Student: How does a binder cover exposed leucines when acidic side chains lie right beside them? That is the problem posed by this site on ubiquitin-related modifier 1 from Dekkera bruxellensis.

The target is: MAGGINVDVEFLGGLDSIFGGLTKAKCIVTRKDNNVPTMRDLLAYIVQNILVDREKDLCVFMQEENVRPGILVLINDTDWELEGELNYKLNNDDLISFTSTLHGG

The starting minibinder, 65 residues long, is: SEESPEEAEERRAFRRALRAALEIRKANGSISEDTVLYLAERFGVKPGQTRMFLRLMRVIQNRRQ

Predicted structure:
């Protein structure tokens, strides 16, 4: 609890289907080394704690250590390319939105 | 499920339109659906993705302030 960064996550564009129909999640993200958690840490958290069927659906959301190319990521309604992508340091009460653009219908 | 060159082009067009829409919204506090549709056309968003683009912008605009 103390030392974790609280972020809100949205799953849009049909992505909620691999997250049990969940369109919003509150996440408390920590690191073992006590450094500020990053977007990379949030992606790991989502895969470990929110993705329902990892064996079936990991490839819908992730490619290696990054999101799949068809996934757009917004940080407080700003394209994450402008914020440092995987290296963005999370801030409390950030809103992180994930949406599919090609395969979500 | 590897992305085709055509899918990559569609993704880039969608991303450009979305970025432009978000910039207008941030600058003006809002964006009209007519402007969202104009941006979809201007940036070449495929007709099948335009509905998704509108839905996404509605979610973003309707957030509790």
């Amino acid at each position: 609890m103390a030392g974790g960064i609280n972020v809100d996550v949205e799953f849009l564009g049909g992505l909620d289907s691999i997250f049990g129909g969940l369109t919003k999640a509150k996440c408390i993200v920590t690191r073992k080394d006590n450094n500020v958690p990053t977007m990379r840490d949030l992606l790991a958290y989502i895969v470990q704690n929110i993705l329902v069927d990892r064996e079936k659906d990991l490839c819908v959301f992730m490619q290696e250590e990054n999101v799949r190319p068809g996934i757009l990521v917004l940080i407080n309604d700003t394209d994450w390319e402008l914020e440092g992508e995987l290296n963005y340091k999370l801030n409390n009460d950030d809103l992180i939105s994930f949406t599919s653009t090609l395969h979500g219908g | 499920s590897e992305e085709s060159p055509e899918e990559a082009e569609e993704r880039r067009a969608f991303r450009r339109a979305l970025r432009a829409a978000l910039e207008i919204r941030k600058a003006n506090g809002s964006i009209s659906e007519d402007t969202v549709l104009y941006l979809a056309e201007r940036f070449g968003v495929k007709p099948g993705q335009t509905r998704m683009f509108l839905r996404l912008m509605r979610v973003i605009q309707n957030r509790r302030q």

Tutor: Leucines favor nonpolar company, while carboxylates need water or polar partners. All structures and binding changes here are computed predictions, not laboratory measurements.

Student: The first trial is R63M, in the binder's third helix. What happens?

Tutor: It underperforms in silico. Arg63 forms salt bridges with target Glu10 and Asp77, hydrogen-bonds to Ser97 and lies against Leu95. Methionine only rests against target Glu10 and Lys24. Binder Arg64 takes over the bridges, apparently without making up the loss.

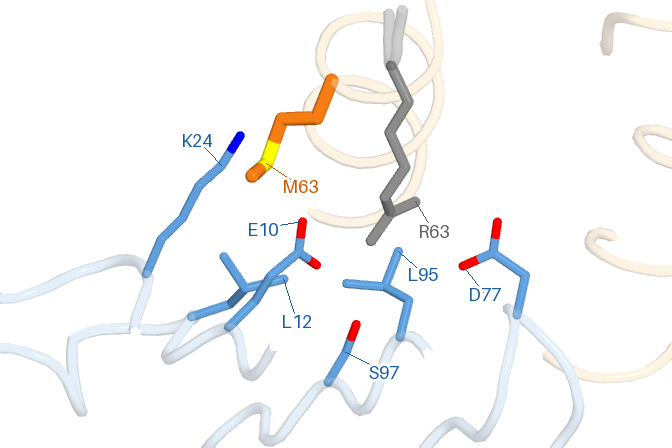
R63M near target Glu10, Asp77 and Leu95, with the old side chain gray, the new one orange and target residues blue. These views use one predicted model apiece and draw its polar contacts as dashes; the text follows the consensus of the predictions, so the two can differ.

Student: What about I60E, in the same helix?

Tutor: It is predicted to be strongly deleterious. Ile60 sits against target Asp77, and with glutamate the binder cannot be placed reliably. Repulsion between the acids is a plausible cause.

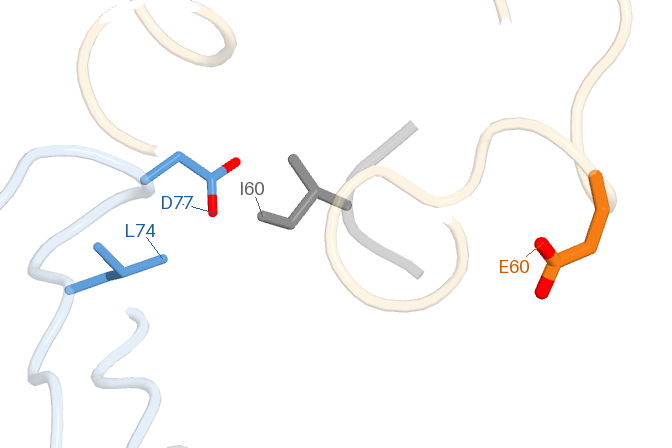
I60E laid onto the earlier pose, beside target Leu74 and Asp77.

Student: And R63Y?

Tutor: The modelled interaction gets weaker. Tyrosine only grazes target Lys24, and binder Arg64 again inherits the bridges. Like methionine, it lacks the positive charge this spot seems to prefer. The starting sequence remains the working design.

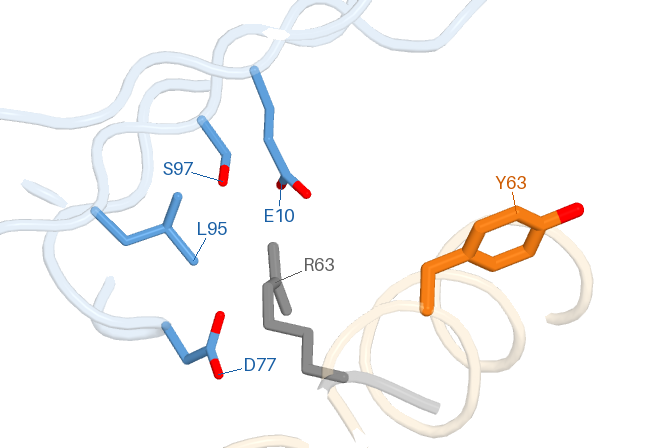
R63Y with target Glu10, Asp77, Leu95 and Ser97.

Student: How does Q49Y, earlier in that helix, fare?

Tutor: It outperforms in silico and enters the working design. Tyrosine keeps glutamine's hydrogen bond to the backbone of target Thr101 and also lies against that residue, so it probably adds buried surface at no polar cost. Binder Leu18 replaces Phe14 against target Leu72.

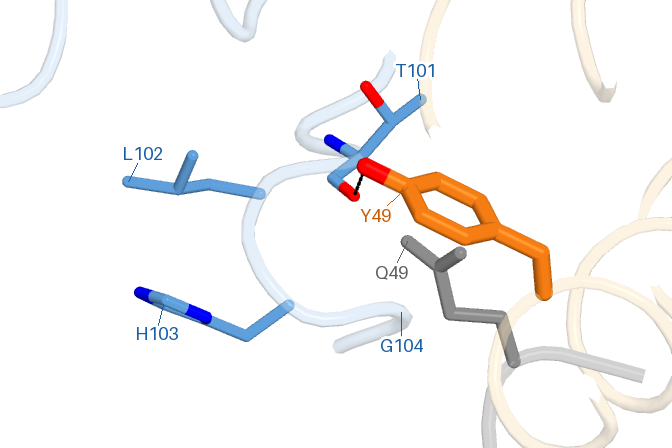
Q49Y beside target Thr101, Leu102 and His103.

Student: What do R15P, G48S and Y49A do together?

Tutor: They are computed to be highly unfavorable. Proline retains Arg15's contact with target Leu72 but loses the bridge to Asp79, and may distort the first helix. Ala49 gives up target Thr101, while position 48 has no lasting contact either way. The blame cannot be divided.

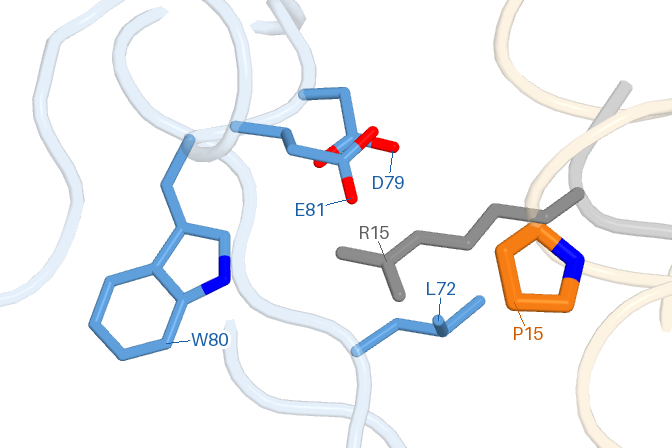
R15P near target Leu72, Asp79 and Glu81.

Student: And L18N, R19V and I60E?

Tutor: That set badly underperforms in silico, leaving no trustworthy placement. It removes Leu18, which meets target Leu72, and Arg19, which pairs with target Asp79 and Glu81. Since I60E was already damaging alone, we learn little about the other swaps.

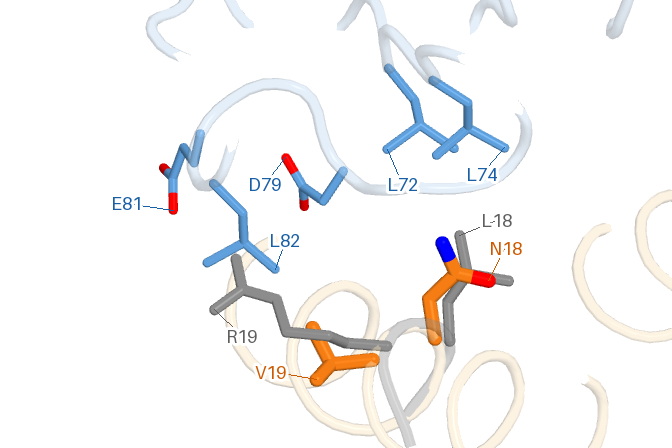
R19V and L18N laid onto the earlier pose, near target Leu72, Asp79 and Glu81.

Student: What about R19N alone, in the first helix?

Tutor: It is predicted to be neutral and is not kept. Asparagine trades the salt bridges for a hydrogen bond to target Asp79 and stays against that residue, which may be compensation enough.

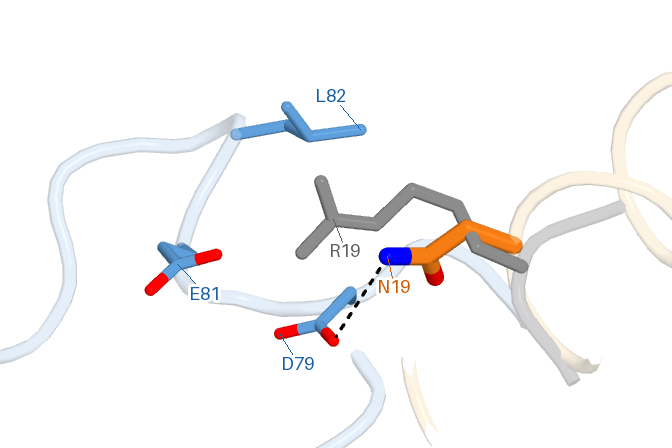
R19N with target Asp79, Glu81 and Leu82.

Student: Suppose R19N comes with K26R?

Tutor: The pair is computed to be very unfavorable, with no dependable binding geometry. Lys26, in the first helix, hydrogen-bonds to target Thr78 and the backbone of Asp77. As R19N alone was neutral, K26R is implicated, at least in this background. Arginine keeps the charge, so lysine's shape may matter.

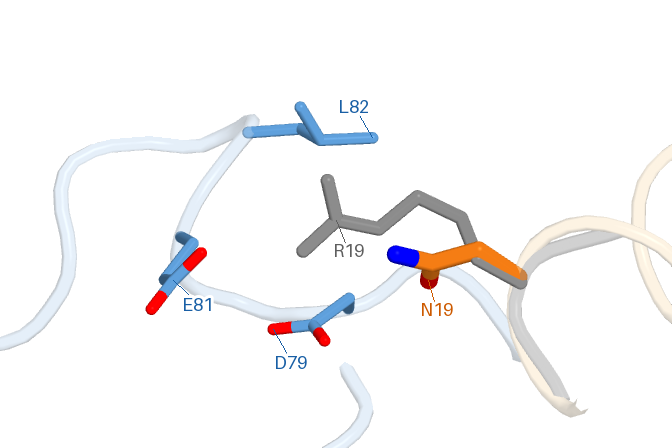
R19N from the paired swap, laid onto the earlier pose near target Asp79 and Glu81.

Student: And R19N with M52K?

Tutor: Here the modelled interaction weakens. Asn19 behaves as before, pointing to position 52 in the third helix. Both methionine and lysine touch target Thr101, so the contacts don't explain it, though partly burying a charge could be costly.

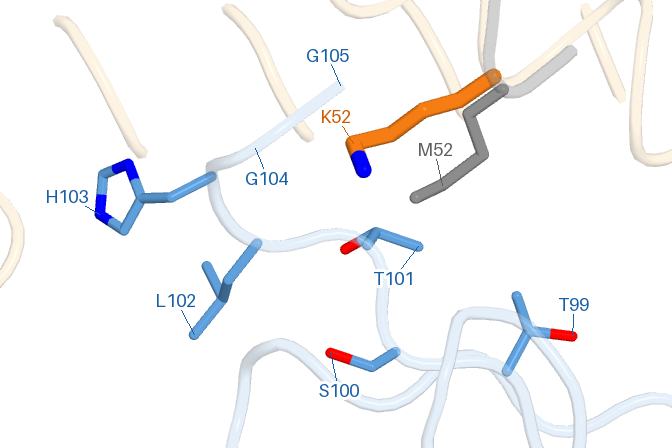
M52K near target Thr99, Ser100 and Thr101.

Student: What comes of E3K, E7K and R25I?

Tutor: They perform about the same in silico, so the working design stands. In the binder's opening loop, position 3 goes from grazing target Leu102 to hydrogen-bonding with Gln63, while position 7 stays unengaged. Ile25 loses arginine's bridge to target Asp77, and binder Glu2 gains one to target Arg68. Gains and losses may cancel.

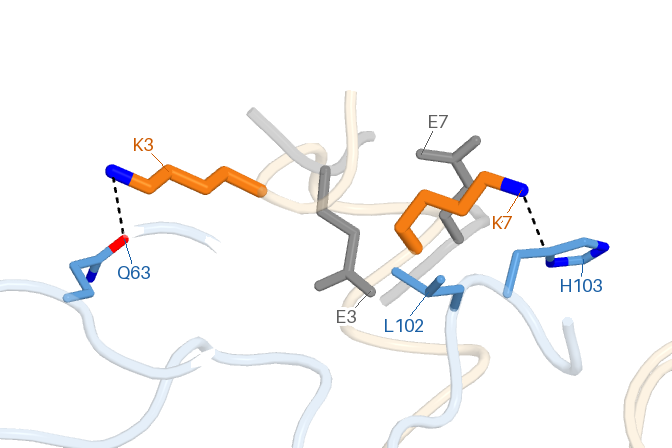
E3K and E7K with target Gln63, Leu102 and His103.

Student: How about E3G, R19Q and Y49V?

Tutor: The modelled interaction gets much weaker. Gly3 makes no stable contact, Gln19 leaves the target's acids for its Leu82, and Val49 loses target Thr101. That last loss fits tyrosine's earlier benefit, although this trial doesn't isolate it.

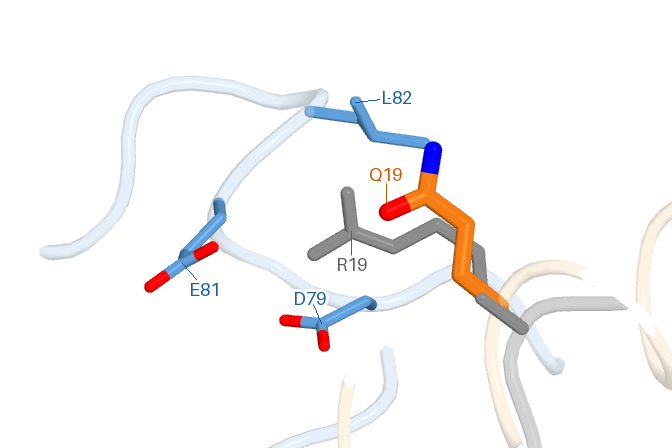
R19Q beside target Asp79, Glu81 and Leu82.

Student: Then E7Y, K26L and R63H?

Tutor: They are predicted to be severely deleterious. Tyr7 reaches target His103, but Leu26 loses the hydrogen bonds to target Asp77 and Thr78, and His63 merely brushes target Glu10. Losing both basic side chains probably matters, even with binder Arg64 stepping in.

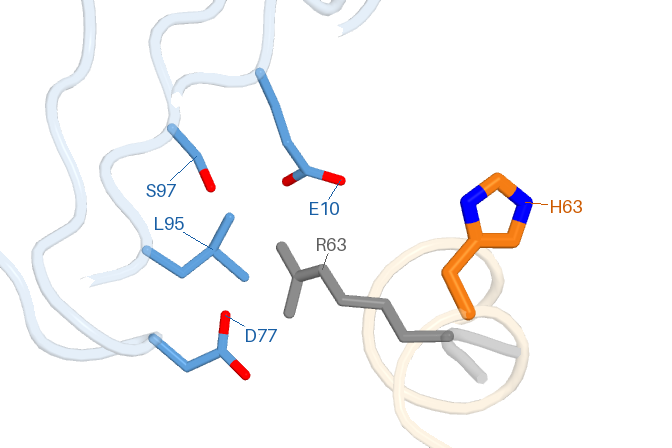
R63H with target Glu10, Asp77, Leu95 and Ser97.

Student: What do R11Y, L22Y and Y49S give?

Tutor: A variant that greatly underperforms in silico. In the first helix, position 11 moves from target Pro69 to Gly70 and the backbone of Ile71, and position 22 leaves target Leu74 and Asp77 for Thr78. Ser49 loses target Thr101. Any of these could contribute.

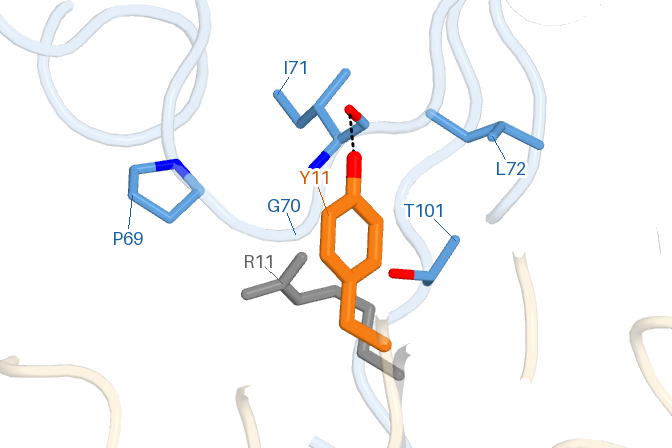
R11Y near target Pro69, Gly70 and Ile71.

Student: And E10Q, R11F and R25L, in the binder's first helix?

Tutor: They are computed to be favorable, and all join the working design. Phe11 exchanges arginine's hydrogen bond to the backbone of target Pro69 for contact across Gly70, Ile71, Leu72 and Thr101. Binder position 10 stays off the interface, and Leu25 drops the bridge to target Asp77. The ring's broad coverage is a likely explanation, but it is not tested alone.

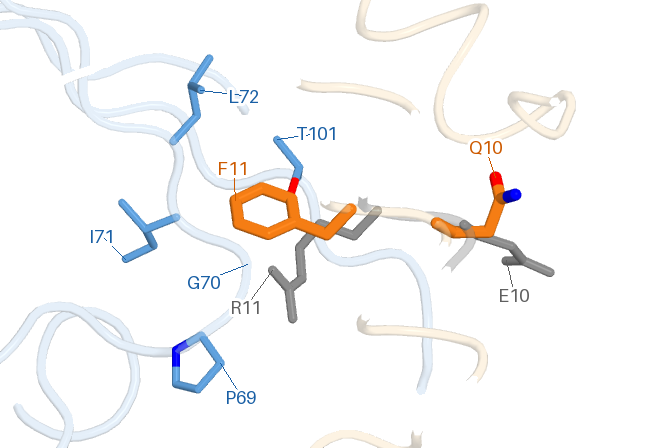
R11F and E10Q with target Gly70, Ile71, Leu72 and Thr101.

Student: What about E7P with I60M?

Tutor: This pair is predicted to be strongly deleterious. Met60 keeps isoleucine's contact with target Asp77 and adds Leu74, while position 7 shifts its faint touch from target Gly105 to His103. Binder Arg15 loses target Leu72. These small changes hardly explain the drop; proline may disturb the first helix.

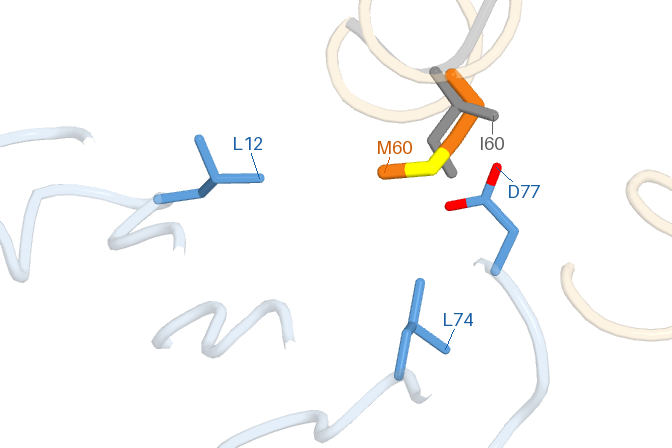
I60M beside target Leu12, Leu74 and Asp77.

Student: And S1I, F14M and L56F?

Tutor: The modelled interaction becomes far weaker. Previously unengaged position 1 reaches target Cys59 and Arg68, and Phe56 presses on target Leu12, Leu74 and Thr99, whereas leucine made only light contacts. But binder positions 14 and 18 lose target Leu72, and Tyr49 no longer lies against target Thr101. New bulk may unseat existing contacts.

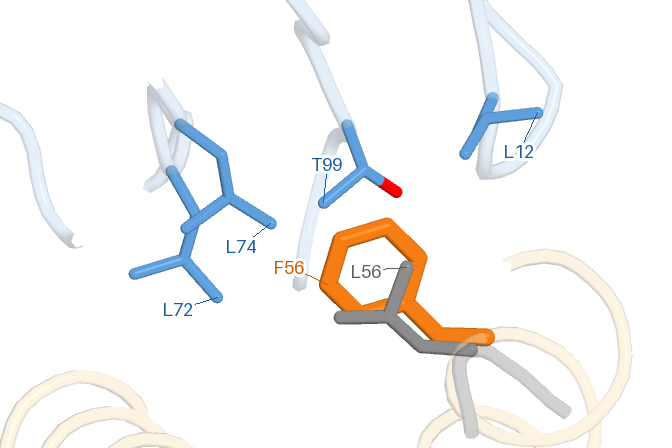
L56F among target Leu12, Leu72, Leu74 and Thr99.

Student: How do E7N and I60H fare?

Tutor: They underperform by a wide margin in silico. Asn7 loses a faint contact, His60 adds a hydrogen bond to target Asp77, and binder Arg15 again leaves target Leu72. The contacts offer no clear cause, but every replacement of Ile60 so far accompanies a large drop, suggesting its branched, nonpolar shape fits here.

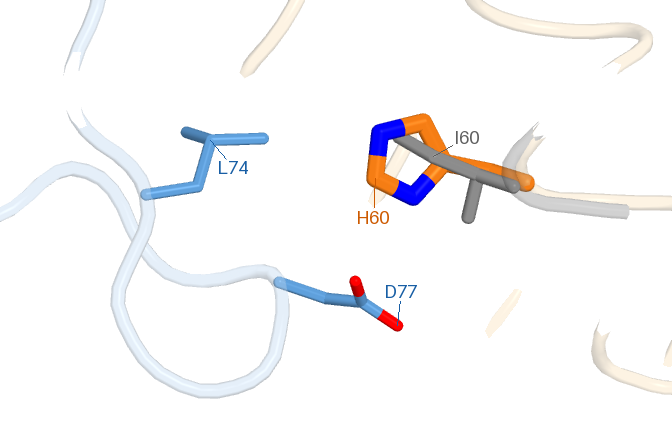
I60H with target Leu74 and Asp77.

Student: What of V59R with R63I?

Tutor: Together they are computed to be very unfavorable. Val59 only skims target Glu10 and Leu12; arginine bridges to the former and rests on the latter. Ile63 loses the bridges to target Glu10 and Asp77 and the contact with Leu95. A charge one helical turn away seems a poor substitute.

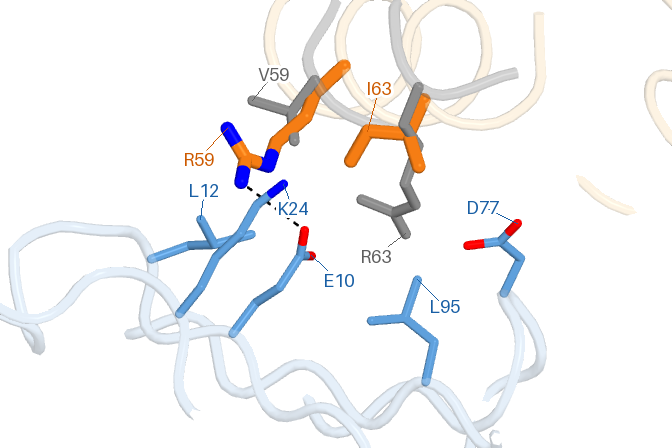
V59R and R63I near target Glu10, Leu12, Asp77 and Leu95.

Student: And E3L with L18V?

Tutor: The modelled interaction gets stronger, and both swaps are kept. Glu3 only brushed target Pro69 and Gly70, whereas leucine settles against them and Leu102. Val18 maintains contact with target Leu72, and binder Arg19 gains a bridge to target Asp79 as Arg15 loses one to Glu81. Added nonpolar coverage may help, though neither swap is isolated.

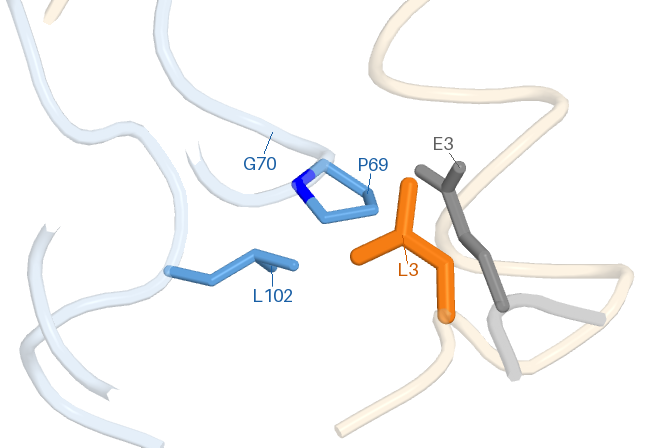
E3L beside target Pro69, Gly70 and Leu102.

Student: Which design is best overall?

Tutor: The one carrying E3L, E10Q, R11F, L18V, R25L and Q49Y. It far outperforms the start in silico, and its interface is predicted with confidence.

Its sequence is: SELSPEEAEQFRAFRRAVRAALEILKANGSISEDTVLYLAERFGVKPGYTRMFLRLMRVIQNRRQ

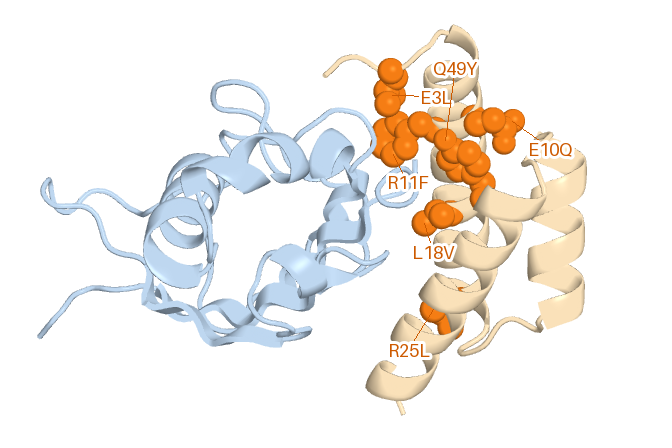
The whole final complex, with the target pale blue, the binder pale orange and side chains that differ from the start as orange spheres.

Student: So what does this target want from a binder?

Tutor: The predictions favor nonpolar cover over target Pro69 to Leu74 and around Thr101 and Leu102. The binder supplies it through aromatic Phe11, Phe14 and Tyr49, together with Leu3, Val18, Leu22 and Met52.

Around the acids, they favor well-placed basic side chains: binder Arg63 between target Glu10 and Asp77, and binder Lys26 at target Asp77 and Thr78. Binder Arg15 and Arg19 face target Asp79 and Glu81, although asparagine is tolerated at 19, and the bridge from position 25 appears dispensable.

They disfavor an acid at binder position 60, uncharged replacements at 63 and, at least alongside Asn19, arginine at 26 or lysine at 52. With less certainty, because those swaps came in groups, they also argue against other replacements of Ile60, small residues at 49 and proline in the first helix.